User: The target is competence protein ComEA from an Oceanospirillaceae bacterium: MKFIPFISALCLSLMLSWSPLSFGAGESINLNTANAQEIAEALSGVGPVKALAIIALRDELGGFTDINQLLKVKGIGVSTIQRIGEQIVLE

The starting nanobody is: QVQLQESGGGLVQAGGSLRLSCAASGSTLSKKVPGWYRQAPGKEREFVAGIYRSSSPSYADSVKGRFTISRDNAKNTVYLQMNSLKPEDTAVYYCAVLELMPVLDGDEFWLEYDYWGQGTQVTVSS

Predicted complex (target, then binder):
């Protein structure tokens, strides 16, 4: 029975295709590089005015180091942080 | 104390364009967040656009892609370019300035609108 190692190479190709393309699990945003429009579009409960406040606060602080610094923005509370926190990267 | 003077409003046909200007005096806009609000008759005042520095604008969904906010720091002036105007854009447009306000112990900040212009009428006819 001459089944070719050809099938093994095909399976490896499928594994590689599957792994790299599944990185889209959950949308994230870097609050230290994003602009106001990107923040407003990505974060539920953060409208365009709050996004501008976040950018202004970011500049005043010299960058964010802790997501709880967002509590300094009027209208952002603990419930908002709990809702959006998994989306946020601080790099 | 900042004083704000709007100009550039008027009557325009649907599909047309207007450019609003807001000249600030009494203080610079450099670390402030100037922006535009509008109020149609019988409606609440709503956010249109704001800009932090020259590179971080934000827009209301209803105007995104049609309006562009910009600023000229040398003239201490903020602009709103309004394209593809619709009758629904008819309102009094107000220039406003957001300012970071430190709170009691100095490690918290609130962004508040401290200064408002008198408004300029924009009317879009069908």

Where do they meet?

Advisor: On a mostly helical target surface, with hydrophobic Pro48, Val49, Leu52 and Ile55 bordered by Gln37, Asp59, Lys72 and Lys74. All structures and binding changes here are computed, not measured. Numbering runs sequentially along each chain, without an antibody scheme.

User: The first step is Arg53Lys + Ser56Arg in the nanobody's CDR2. Arg53 forms a salt bridge with target Asp59, and Ser56 hydrogen-bonds to the target's Ala36 backbone. What happens?

Advisor: This is expected to be a weaker binder than the start, which remains the running best. No reliable pose emerges. Arginine may be too long for position 56, but the replacements aren't separated.

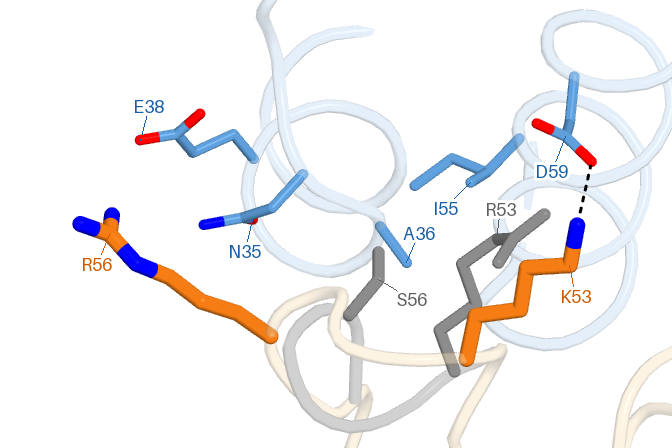
Arg53Lys + Ser56Arg near target Ala36 and Asp59, with old side chains gray, new ones orange and target residues blue. Throughout, dashed lines are the polar contacts of just the one model drawn; the description keeps to bonds found in a majority of the models.

User: What about Gly50Met, where the CDR2 glycine grazes target Leu52?

Advisor: A far weaker binder is expected, so it is dropped. Its placement is uncertain, but there is probably no room for methionine here.

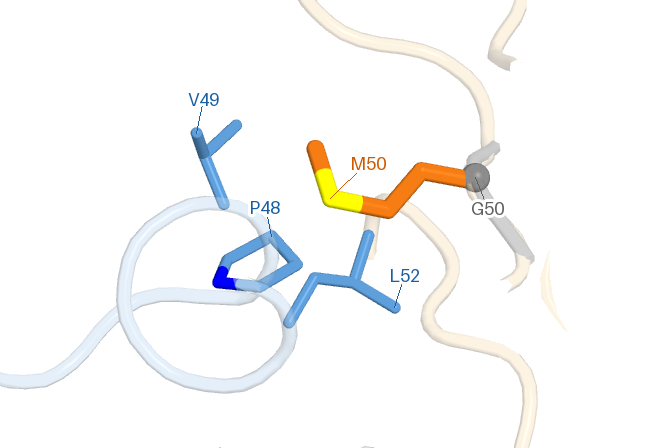
Gly50Met overlaid on the earlier pose, near target Pro48, Val49 and Leu52.

User: And Ser58Val? This CDR2 serine lies against target Pro48 and Leu52, hydrogen-bonding to the Pro48 backbone.

Advisor: It is expected to be a stronger binder and becomes the running best. Valine gives up the hydrogen bond but keeps both neighbors and adds target Ala36 and Gln37. Filling this largely nonpolar spot apparently matters more.

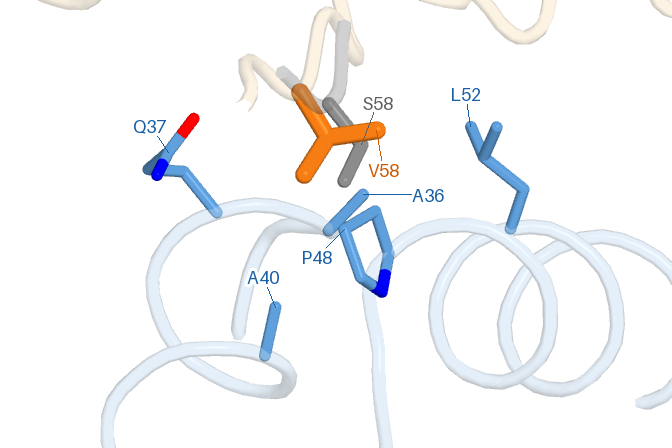
Ser58Val among target Ala36, Gln37, Pro48 and Leu52.

User: Next comes Lys31Ile + Val33Ile + Ser56Asn + Glu108Ile. In CDR1, Lys31 has no steady contact and Val33 meets target Leu52. Ser56 now only brushes target Ala36, Leu52 and Ile55, as CDR3's Glu108 does Lys72.

Advisor: The prediction is a stronger binder, and all four carry forward. Asn56 nestles against target Asn35, Ala36 and Ile55 and hydrogen-bonds to the Ala36 backbone. Ile33 keeps Leu52, while Ile31 and Ile108 skim target Glu60 and Lys72. Asparagine's fit is a plausible cause, though it isn't isolated.

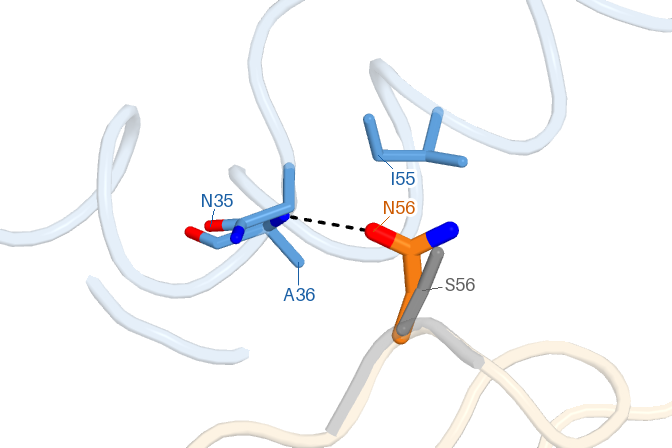
Ser56Asn beside target Asn35, Ala36 and Ile55.

User: How about Tyr52Asn + Gly106Phe + Leu111Ile + Tyr113Asn? CDR2's Tyr52 covers target Ile55, Ala56 and Asp59, hydrogen-bonding to the aspartate. In CDR3, Gly106 has no steady partner, Leu111 meets target Ala53, and Tyr113 meets Val49.

Advisor: That is expected to be a much weaker binder and is discarded. Asn52 retains only Ile55, the new CDR3 residues make no lasting contact, and Asn56 loses Ala36. The nanobody gains contacts elsewhere, including a Ser54 hydrogen bond to Asp59, but these probably cannot replace the tyrosines' packing.

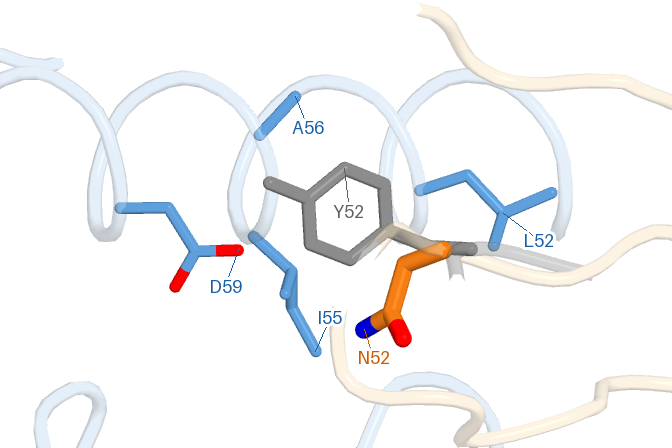
Tyr52Asn near target Ile55, Ala56 and Asp59.

User: What does Arg53Lys do alone, given arginine's salt bridge to target Asp59?

Advisor: Predicted binding is about the same, so Arg53 stays. Lysine keeps the bridge, suggesting that either positive side chain serves and that Ser56Arg was the likelier problem earlier.

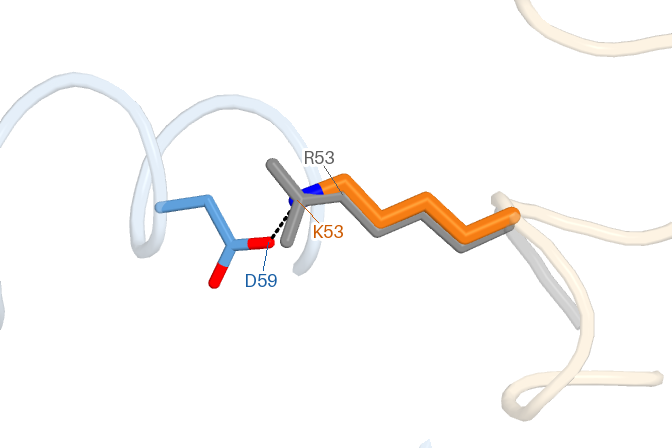
Arg53Lys beside target Asp59.

User: And Trp110Asp, where the CDR3 tryptophan rests against target Lys74?

Advisor: Neither a stronger nor a weaker binder is expected, and the running best stands. Aspartate hardly reaches Lys74, while nanobody Ile108 takes up contact with it. The large ring seems dispensable here.

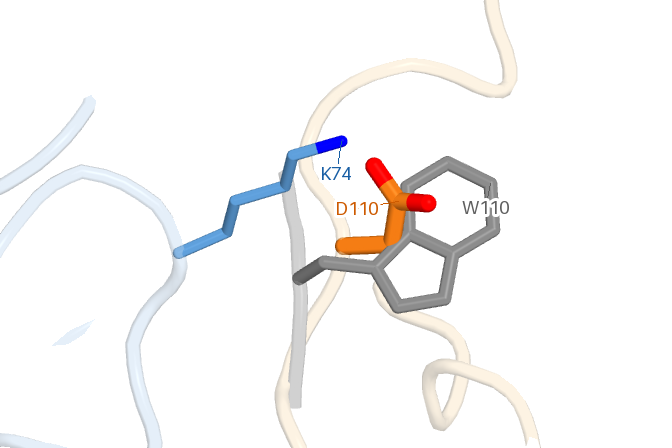
Trp110Asp beside target Lys74.

User: Then Ile51Leu + Asn56Leu? CDR2's Ile51 grazes target Leu52, and Asn56 has its Ala36 hydrogen bond and contacts with Asn35, Ala36 and Ile55.

Advisor: The pair is expected to give a far weaker binder and isn't kept. Leu51 still grazes Leu52, but Leu56 holds only Asn35. Its side chain cannot hydrogen-bond, which may explain the loss, although Leu51 could also disturb the loop.

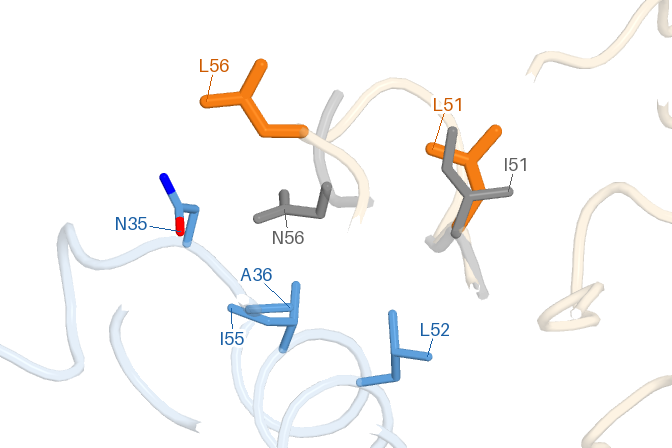
Ile51Leu + Asn56Leu near target Asn35, Ala36, Leu52 and Ile55.

User: What of Val58Pro + Leu100Ile? Val58 contacts target Ala36, Gln37, Pro48 and Leu52, while CDR3's Leu100 skims Ala56.

Advisor: A weaker binder is predicted, so neither stays. Both positions keep their partners, yet Asn56 loses its hold on target Ala36. Proline's constrained backbone may shift CDR2.

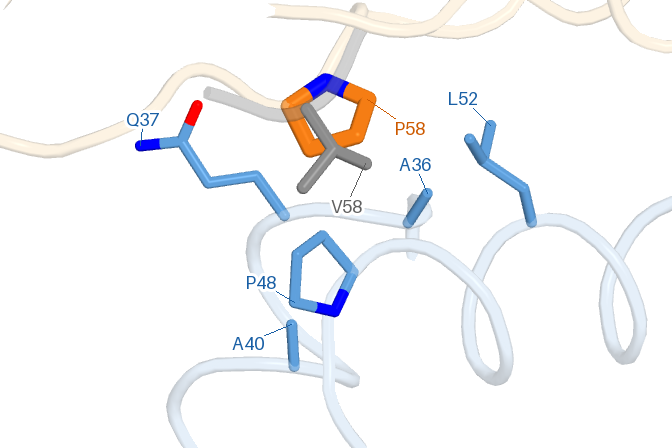
Val58Pro among target Ala36, Gln37, Pro48 and Leu52.

User: And Tyr59His + Leu111Ala? The backbone of CDR2's Tyr59 hydrogen-bonds to target Gln37, and Leu111 leans on target Ala53.

Advisor: Expected binding is essentially unchanged, as is the running best. His59 keeps the bond, which needs no particular side chain. Ala111 only brushes target Val49, Ala53 and Lys74, while nanobody Leu100 settles against Ala56. Leucine at 111 apparently adds little.

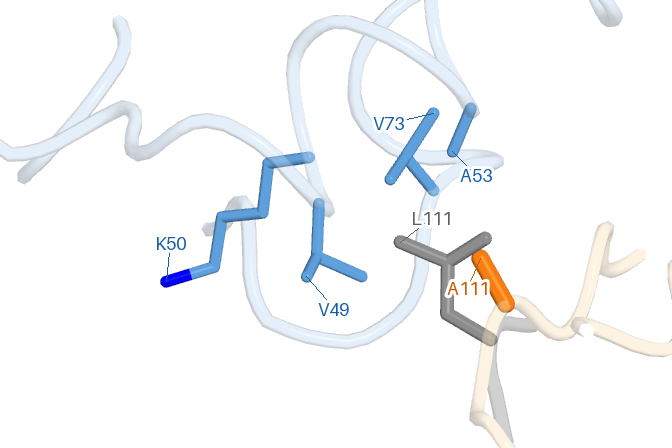
Leu111Ala near target Val49, Lys50, Ala53 and Val73.

User: Consider Ile33Lys + Asn56Phe + Asp107Tyr + Ile108Tyr. Ile33 meets target Leu52, and Asn56 bonds to Ala36. In CDR3, Asp107 forms a salt bridge with target Lys72, which Ile108 grazes.

Advisor: This is expected to be a much weaker binder and is set aside. With no dependable pose, the causes are guesses: a charge against Leu52, a bulky ring at 56, or the lost salt bridge.

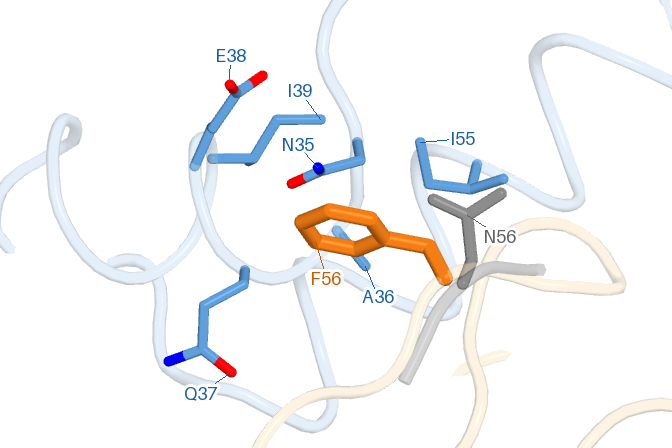
Asn56Phe overlaid on the earlier pose, near target Asn35, Ala36 and Ile55.

User: How does Ile33Thr + Tyr52Arg + Phe109Arg + Leu111Val fare? On the target, Ile33 touches Leu52, Tyr52 spans Ile55, Ala56 and Asp59, CDR3's Phe109 meets Lys72, and Leu111 meets Ala53.

Advisor: A far weaker binder is expected, and nothing carries forward. The model cannot place it convincingly. Losing the tyrosine ring could hurt, as could putting arginine beside positive Lys72.

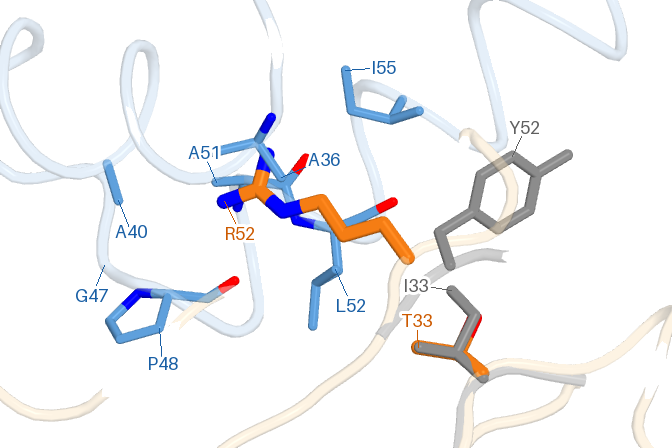
Tyr52Arg + Ile33Thr overlaid on the earlier pose, near target Pro48, Leu52 and Ile55.

User: Next is Arg53Gly + Asn56Ser + Phe109Ile + Trp110Glu. Their present target partners are Asp59 for Arg53, Asn35, Ala36 and Ile55 for Asn56, Lys72 for Phe109, and Lys74 for Trp110.

Advisor: The set is expected to be a weaker binder and is dropped. Gly53 loses the salt bridge, and Ser56 keeps only the Ala36 hydrogen bond. Ile109 reaches target Leu57 and forms backbone-to-backbone hydrogen bonds with Lys72 and Lys74, while Glu110 pairs with Lys74's charge. The CDR2 losses may outweigh these additions.

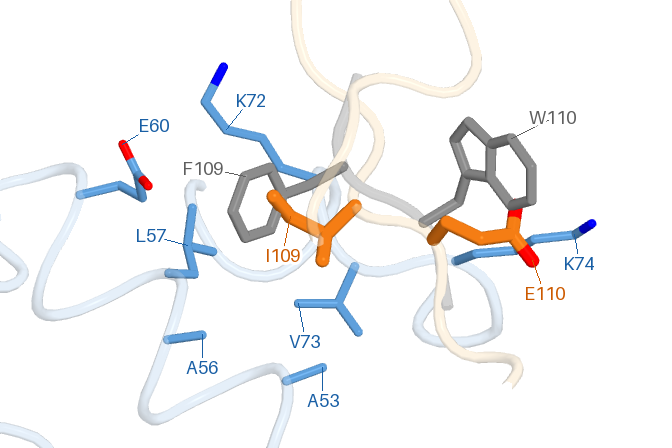
Phe109Ile + Trp110Glu near target Leu57, Lys72 and Lys74.

User: And Phe109Ile + Leu111Pro, starting from those contacts with target Lys72 and Ala53?

Advisor: A stronger binder is expected, making this the running best. Ile109 again meets Leu57 and bonds to the Lys72 and Lys74 backbones. Pro111 fits against target Val49, Lys50, Val73 and Lys74. Nanobody Val103 also gains target Leu57 and Glu60, with a backbone hydrogen bond to the latter. Together the replacements probably seat CDR3 more snugly.

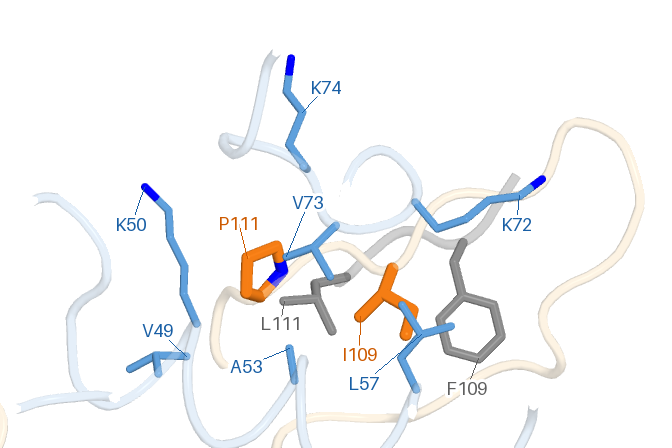
Phe109Ile + Leu111Pro near target Val49, Leu57, Lys72 and Lys74.

User: What about Tyr52Asp? Tyrosine still covers target Ile55 and Ala56 and bonds to Asp59.

Advisor: It is expected to be a weaker binder, so tyrosine stays. Asp52 keeps only Ile55, and the Asn56 and Val103 hydrogen bonds disappear, though Arg53 gains a salt bridge to target Glu60. A short acid probably covers this patch poorly and may repel Asp59.

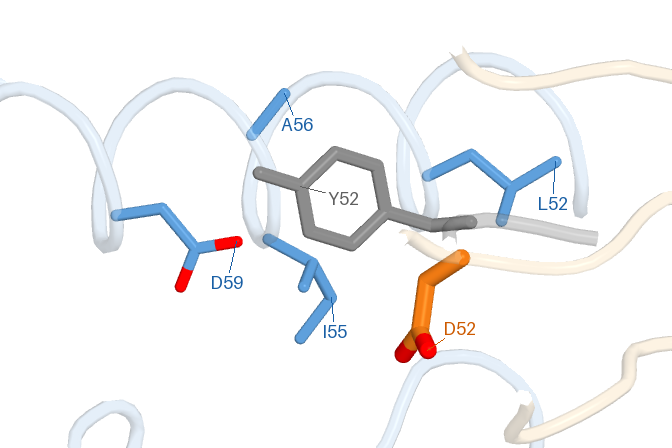
Tyr52Asp near target Ile55, Ala56 and Asp59.

User: And Trp110Glu + Pro111Ile? Trp110 lies against target Lys74, and Pro111 against Val49, Lys50, Val73 and Lys74.

Advisor: The prediction is a weaker binder, and both are dropped. Glu110 has no steady partner, Ile111 loses Val73, and nanobody Val103 leaves Leu57 and Glu60. Since position 110 tolerated an acid earlier, losing proline's hold on the loop shape is the likelier cause.

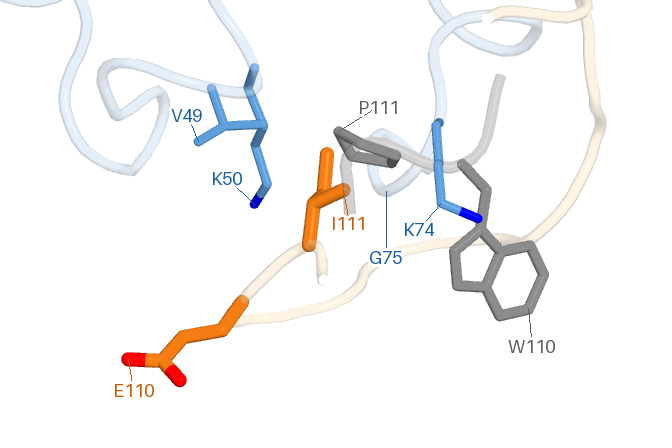
Trp110Glu + Pro111Ile near target Val49, Lys50 and Lys74, with the old binder overlaid on the new pose.

User: Which design is best overall?

Advisor: The one carrying Lys31Ile + Val33Ile + Ser56Asn + Ser58Val + Glu108Ile + Phe109Ile + Leu111Pro: QVQLQESGGGLVQAGGSLRLSCAASGSTLSIKIPGWYRQAPGKEREFVAGIYRSSNPVYADSVKGRFTISRDNAKNTVYLQMNSLKPEDTAVYYCAVLELMPVLDGDIIWPEYDYWGQGTQVTVSS

It is expected to be a far stronger binder than the start, with moderate confidence in the predicted interface.

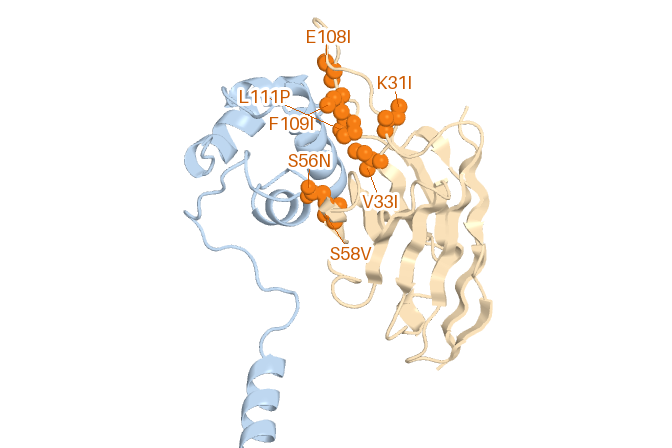
The final complex, target pale blue and binder pale orange, with changed side chains as orange spheres.

User: What does this target want from a binder?

Advisor: The predictions favor a closely fitted CDR2: glycine at 50, tyrosine at 52 across target Ile55, Ala56 and Asp59, and arginine or lysine at 53 for Asp59. They prefer a compact hydrogen-bonding residue at 56, such as asparagine, and valine at 58 against target Pro48 and Leu52. That valine is the only gain traced to a single replacement.

Hydrophobic Ile33 in CDR1 also meets Leu52. In CDR3, the favored pair is Ile109 and Pro111, which lie along target Lys72 to Lys74 and reach Leu57 and Val49. Positions 59 and 110 look more tolerant.

The predictions argue against bulk at 50 and an acid at 52. Less firmly, because these came in combinations, they disfavor other polar substitutes for Tyr52, large or greasy residues at 56, proline at 58, and removing the charge at 53.